The target was a bacterial putative 3-methyladenine DNA glycosylase.

Target sequence: MFLTDNFEKREWSAFVLKFKLKKDFYLQPAKILAPQLLGKILVVREKRSILAGKIVETEAYLGKEDPASHSYKGRVTPRNKIMYEEGGLIYVYLIYGKYFCFNIVVNKKNIPEAVFIRAVQPLEGIEIMRENNKEAKKLVHLTNGPCRWTKSFRIDKSFLGEKIYGDRIFIIDSPLTKKEKIVSAKRIGIDYAGKAKDWLLRFYIQDNQFVSKR

Starting minibinder sequence: MKSLLEKIFEKYGVDLNELKEKLDNGEKISKKELKKVVEALKTFKKEDATEEDVEAFRDAFFKVMKSLQ

Here is the predicted structure of the unmutated complex.
Amino acid sequence: MFLTDNFEKREWSAFVLKFKLKKDFYLQPAKILAPQLLGKILVVREKRSILAGKIVETEAYLGKEDPASHSYKGRVTPRNKIMYEEGGLIYVYLIYGKYFCFNIVVNKKNIPEAVFIRAVQPLEGIEIMRENNKEAKKLVHLTNGPCRWTKSFRIDKSFLGEKIYGDRIFIIDSPLTKKEKIVSAKRIGIDYAGKAKDWLLRFYIQDNQFVSKR
Amino acid sequence: MKSLLEKIFEKYGVDLNELKEKLDNGEKISKKELKKVVEALKTFKKEDATEEDVEAFRDAFFKVMKSLQ
């Protein structure tokens, strides 16, 4: 092992640490954190490849009192038990046999809330995203949906339980521009959730092309 | 013609365009210069930031981050 390699990794980690969202950010309630993530930059690092996207659409899941949540009424299953951990862990699960839904566990330990990332706008690694998602015929189709962006970023089960403030995957603090406005809307795909289907817990950047549904 | 980010970097004694060119050519950033760059990037906070300003910040941030890998 070369000493310069260790020095450069320390410098990289020190640099990123000054700009990434830290553990305490993820201890906030899902309802607060979900809109705050809009405009921030999700980064996935693998070896020397960087994939990055601006978060443009999120949903909050409010845990035990939320009929749309995996943790409704305090359910605990092998799949969802990670939601009860302290905030800042990644919760991914397989859907449709081949795609992953990407969630961030949030709030304090034993408060099983999550934020679902539904769409991002690509910023770095677009050629790699095209290789990962050859079915996308247009740039916008790489990442304008919860299954599309995770396919393009090659999110898989190996991310389960990783820290969203780690070296492999992290979020960089970045502001919304002056012209960017947040819209609150109903969550998608939760018609079974009774009155909760009408709660305004989906957040997105108004007029952004990469939002999955307006 | 000077962007907001160029002006901020200039305040810390860094020519942003020269820095970007060096990094694009694979040159390493010194520890001393990196401290100046970090301060410049951290100073970027604008309530009235345009999309162009935020894009410039992201471009500079990723060039520096990649150079440290």

All structures and binding outcomes described here were computed rather than measured.

Taken as a set, the binder mutations V38→A/V54→Q/Q69→L were predicted to favor binding over the starting design. At the binder's C-terminus, Q69 had touched only target I50, whereas leucine also reached W12, R45, R48 and S49. In helix 3, A38 gave up target F19, and in helix 4, Q54 only grazed target P175 to T177. Broader nonpolar packing by L69 was the likeliest benefit, although it was not isolated. This candidate became the incumbent.

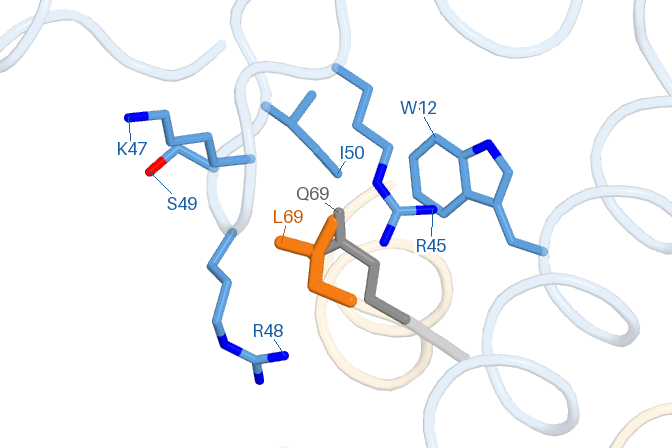
Q69→L beside target W12, R45 and K47 to I50, with the old side chain gray, the new one orange and target residues blue. In every panel, a dashed line is a polar contact in that particular model; only those that persist from model to model count as bonds in the text.

The predicted effect of E47→Q/F61→P/K66→L on target engagement was a large reduction, and the candidate could not be placed reliably. In the incumbent, F61 lay against target F15, F19 and I172, and K66 formed a salt bridge with target E124. Proline probably distorted helix 4 as well as removing the ring, and leucine offered no charge to pair.

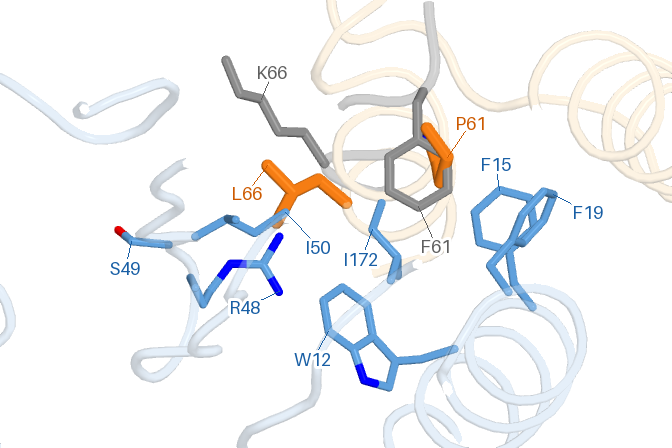
F61→P/K66→L overlaid on the incumbent's pose, with target W12, F15, F19, I50 and I172.

Following Q54→V/R58→A/F61→M, computed affinity fell far below the incumbent's, and no dependable binding mode emerged. Valine merely restored the starting residue, so suspicion fell on the other two helix 4 mutations. These removed the long R58 side chain that had rested on target I41 and L123, and the aromatic ring of F61.

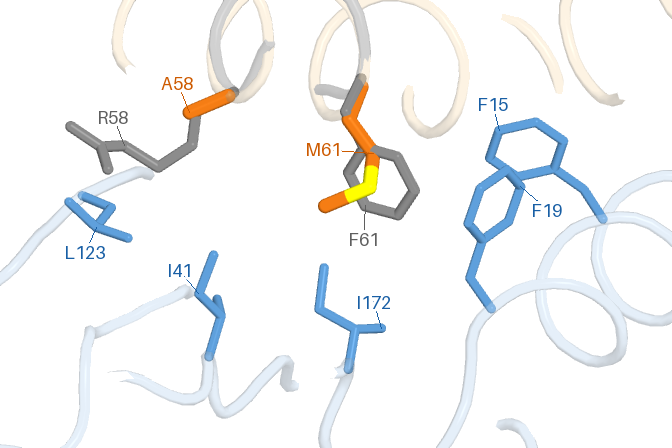
R58→A/F61→M overlaid on the incumbent's pose, with target F15, F19, I41, L123 and I172.

Together, E47→Y/D48→E/L68→A appeared in the prediction to disfavor binding. Near the end of helix 4, L68 had covered target E11, W12 and F15, while alanine reached only W12, plausibly leaving that aromatic surface less buried. The two mutated loop residues made little contact before or after, but neighboring binder K46 lost its hold on target P175 and the D173 backbone.

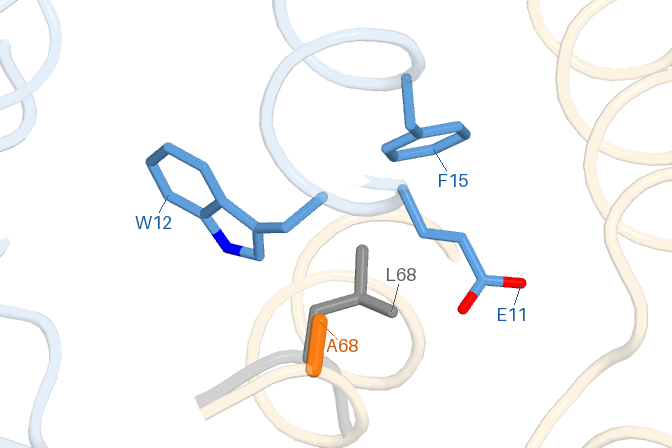
L68→A with target E11, W12 and F15.

With A38→V/L68→R/L69→K, modelled engagement was greatly reduced relative to the incumbent. V38 touched target F15 and K18 just as alanine had. Both leucines' packing disappeared, however: R68 only brushed target S13, and K69 scarcely met target R45 and R48. Positive side chains probably suited neither the hydrophobic surface nor the arginines beside it.

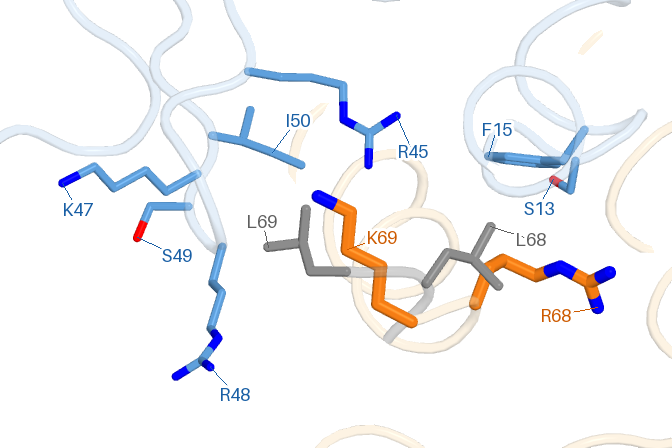
L68→R/L69→K with target S13, F15, R45, R48 and I50.

Predicted affinity after L41→I/M65→N/K66→R decreased sharply, with no trustworthy placement of the binder. L41 had contacted target F15 and F19, M65 had sat among target W12, F15 and F170, and K66 had paired with target E124. A short polar asparagine among aromatic rings seemed the poorest match, though the two conservative mutations could also have contributed.

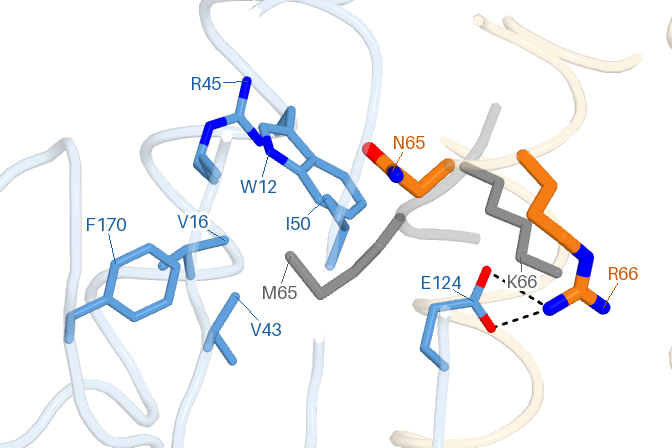
M65→N/K66→R with target W12, V16, I50, E124 and F170.

As a group, E47→I/R58→M/L68→I was predicted to weaken binding. M58 kept target I41 but lost L123, and I68 kept target W12 and F15 but lost E11. I47 made no lasting contact, and binder K46 lost its hydrogen bond to the target D173 backbone. Several small losses may have added up.

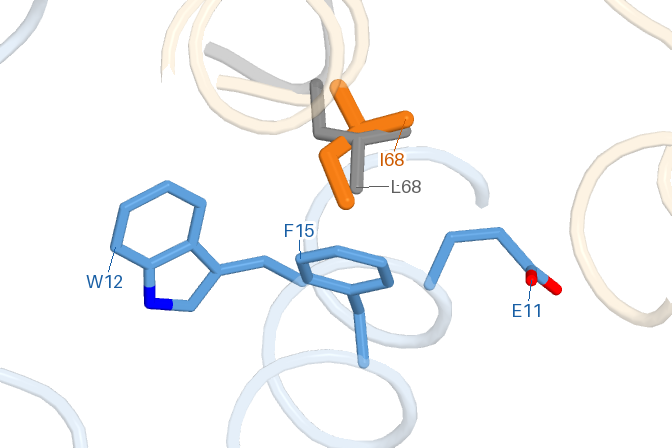
L68→I with target E11, W12 and F15.

The computed effect of D15→S/K45→M/A49→Q was improved engagement. None of the replaced residues had made a steady contact, and S15 still made none. M45, in helix 3, now lay against target F19 and D173, and Q49, in the following loop, against target P175. Binder D48 gained packing with target K178 and Q54 a hydrogen bond to the target P175 backbone, while K46 let go of that target loop. A broader grip on the loop plausibly explained the gain, and the candidate became the incumbent.

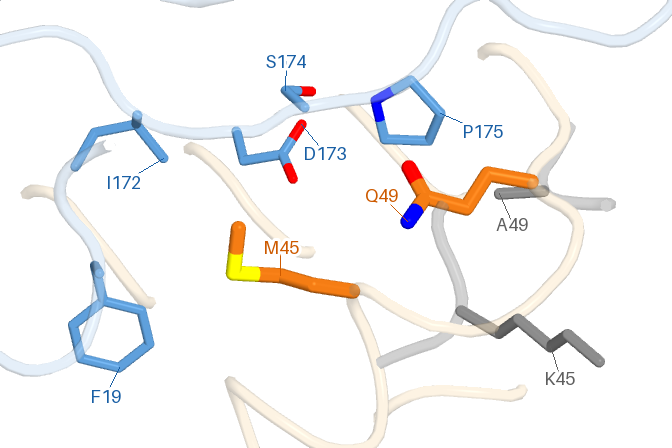
K45→M/A49→Q with target F19 and I172 to P175, the previous binder overlaid on the new pose.

Following K36→R/K42→Q/D48→E, predicted affinity was roughly maintained. In helix 3, Q42 kept lysine's contact with target F19 and added packing with target K18 and a hydrogen bond to its backbone. E48 preserved aspartate's salt bridge to target K178, and position 36 stayed off the interface. The added contacts brought no evident net benefit, and the incumbent was retained.

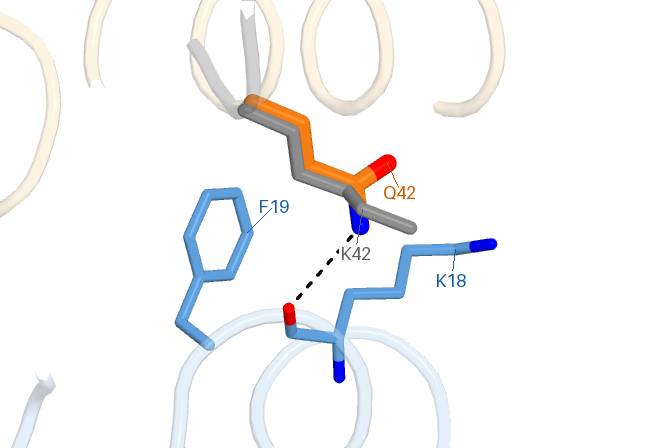
K42→Q with target K18 and F19.

In combination, V37→T/K42→Q/D53→M appeared in the model to favor binding. Q42 again bonded to the target K18 backbone, while positions 37 and 53 had no stable contact before or after. Binder F57 gained target F19, L34 shifted from target F15 to E11, and M45 moved from target F19 and D173 to S174. Because K42→Q had also occurred in a neutral candidate, the contacts did not clearly explain the improvement. All three mutations were carried forward.

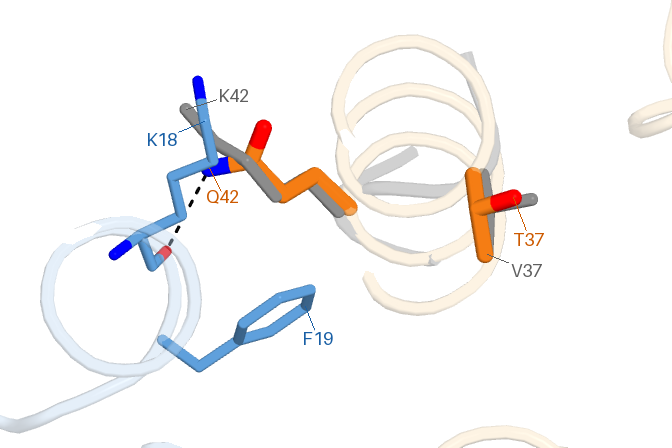
V37→T/K42→Q with target K18 and F19.

With L4→K/D24→K/F61→K, predicted engagement dropped far below the incumbent's. Positions 4 and 24, in helices 1 and 2, remained outside the interface. K61 met the same target residues as phenylalanine, F15, F19 and I172, so the likely cost was burying a charge among nonpolar side chains. An effect of the other mutations on the binder's fold could not be excluded.

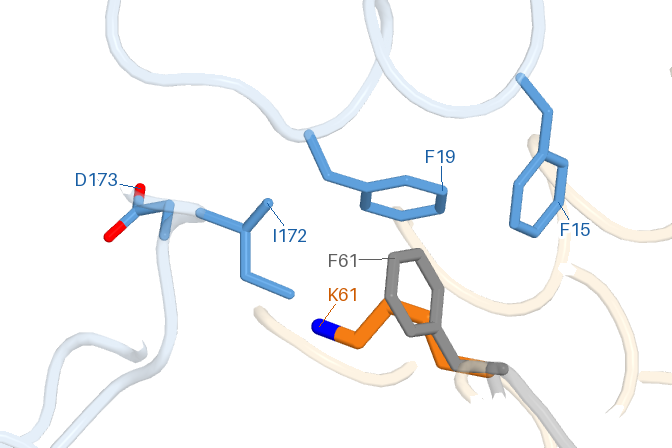
F61→K with target F15, F19, I172 and D173.

Computed affinity after D48→E/F57→Q/D59→K decreased relative to the incumbent. E48 kept the salt bridge to target K178, and position 59 still made no steady contact. In helix 4, Q57 lost the ring's packing against target F19. Binder R58 gained a hydrogen bond to target S174 but came near target K54, so lost packing and charge repulsion were both plausible causes.

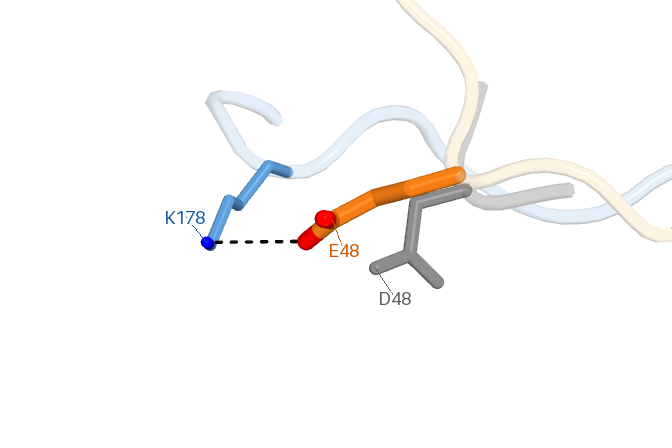
D48→E with target K178.

Taken together, F57→Y/F62→R/L69→M was predicted to disfavor binding strongly, leaving the binder's position uncertain. In helix 4, F62 had occupied a largely nonpolar site on the target's strands, formed by V43, I50, A52 and E124. Arginine probably fitted it poorly despite the nearby glutamate. The other mutations also put at risk the packing of F57 on target F19 and of L69 around target W12 and I50.

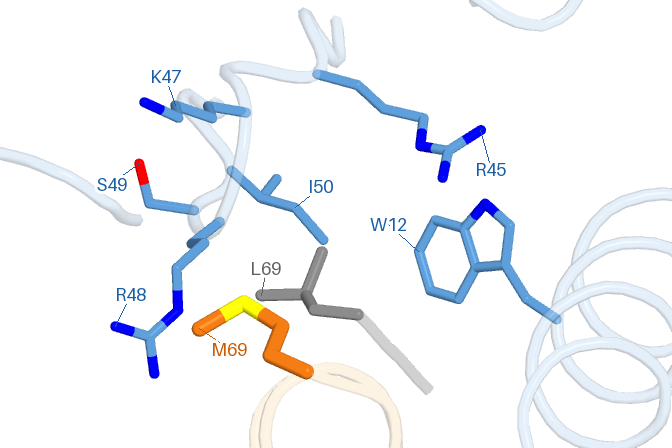
L69→M with target W12, R45 and K47 to I50.

The modelled effect of L34→A/F62→W/L68→R was a large loss of engagement. In helix 3, A34 no longer reached target F7 and E11. W62 exchanged target I50 for I41, and R68 lost leucine's contacts with target E8, E11 and W12. Binder L69 also came away from target W12 and R48, suggesting that the C-terminal end had loosened.

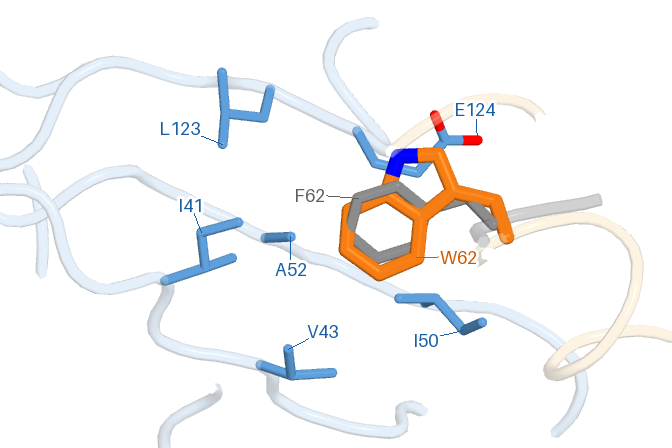
F62→W with target I41, V43, I50, A52, L123 and E124.

Following T50→K/R58→I/L68→I, predicted affinity fell steeply. Loop position 50 only skimmed target T177 with either residue. I58 held target L123 but lost I41, and I68 traded target E8 and E11 for F15 while keeping W12. These modest shifts did not account for so large a fall, though two β-branched residues may have strained helix 4.

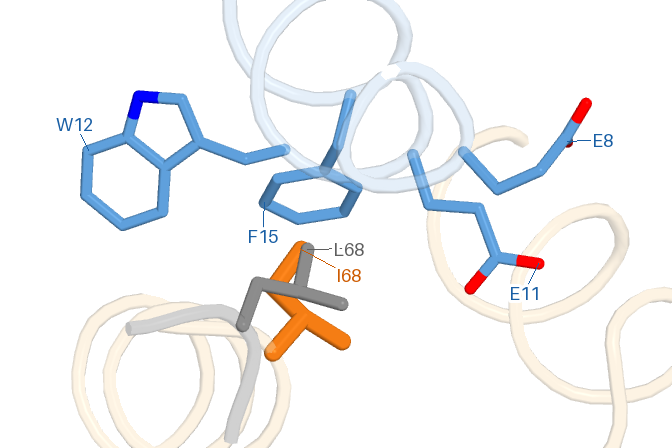
L68→I with target E8, E11, W12 and F15.

Jointly, L34→V/F62→M/L68→I was computed to be strongly unfavorable for binding. V34 touched target F15 instead of F7 and E11, M62 kept target A52 and E124 but lost V43 and I50, and I68 retained only target W12. Thinner packing at all three positions was a reasonable explanation.

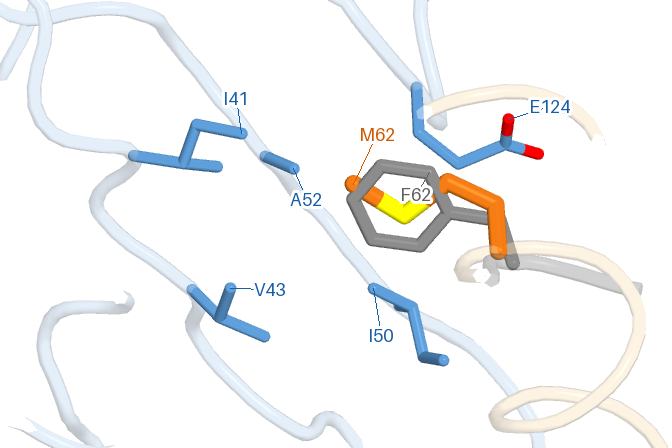
F62→M with target I41, V43, I50, A52 and E124.

With A38→E/F57→Y/V64→I, predicted engagement was reduced relative to the incumbent. E38 lost alanine's contact with target K18 rather than pairing with it, leaving a carboxylate beside target F15 and F19, probably at a cost. Y57 made only glancing contact with target F19 and I172, whereas I64 preserved valine's contact with target F15.

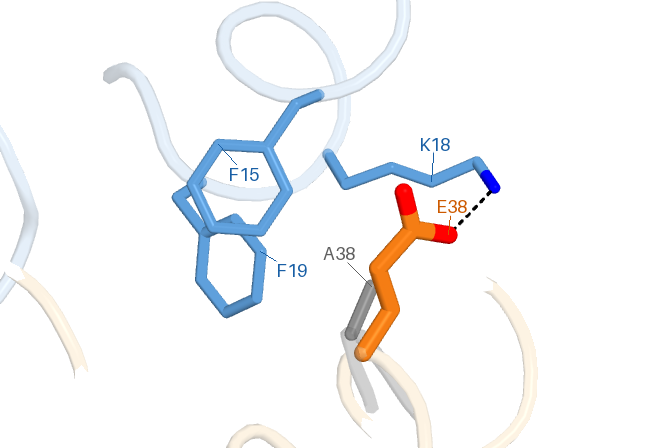
A38→E with target F15, K18 and F19.

The best design overall carried D15→S/V37→T/V38→A/K42→Q/K45→M/A49→Q/D53→M/V54→Q/Q69→L. It was predicted to bind far better than the starting design, through a confidently modelled interface.

Final minibinder sequence: MKSLLEKIFEKYGVSLNELKEKLDNGEKISKKELKKTAEALQTFMKEDQTEEMQEAFRDAFFKVMKSLL

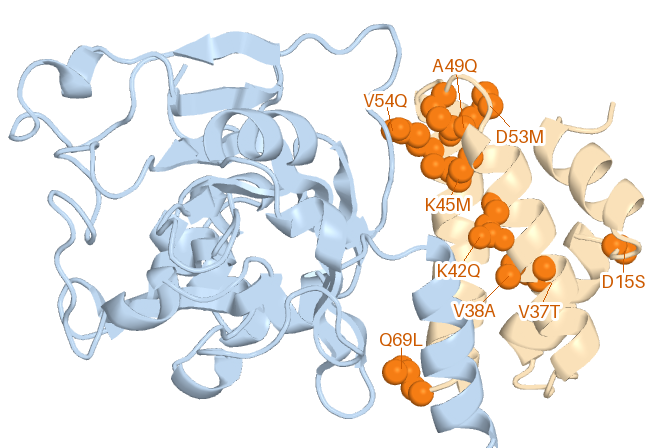
The final complex, with the target pale blue, the binder pale orange and side chains that differ from the start as orange spheres.

The predictions favored a binder whose helices 3 and 4 laid a hydrophobic face over target W12, F15 and F19 and the adjoining strands. That face rested on phenylalanine at binder positions 57, 61 and 62, methionine at 65 and leucine at 68 and 69, with a small alanine at 38, leucine at 34 and the long R58 side chain across target I41 and L123. At the edge, the favored design held target S174 to K178 through M45, D48, Q49 and Q54, bonded Q42 to the target K18 backbone, and paired K28 and K66 with target E8 and E124, respectively.

Since mutations always came in groups, each positional preference remained an inference. The predictions disfavored candidates that put a charge at binder positions 38, 61, 62, 68 or 69, a polar amide at 57 or 65, or proline in helix 4, as well as all those that replaced R58. Hydrophobicity alone did not appear sufficient: candidates with methionine at 61 or 62, tryptophan at 62, or alanine or isoleucine at 68 were also predicted to bind less well, suggesting that side-chain shape mattered too.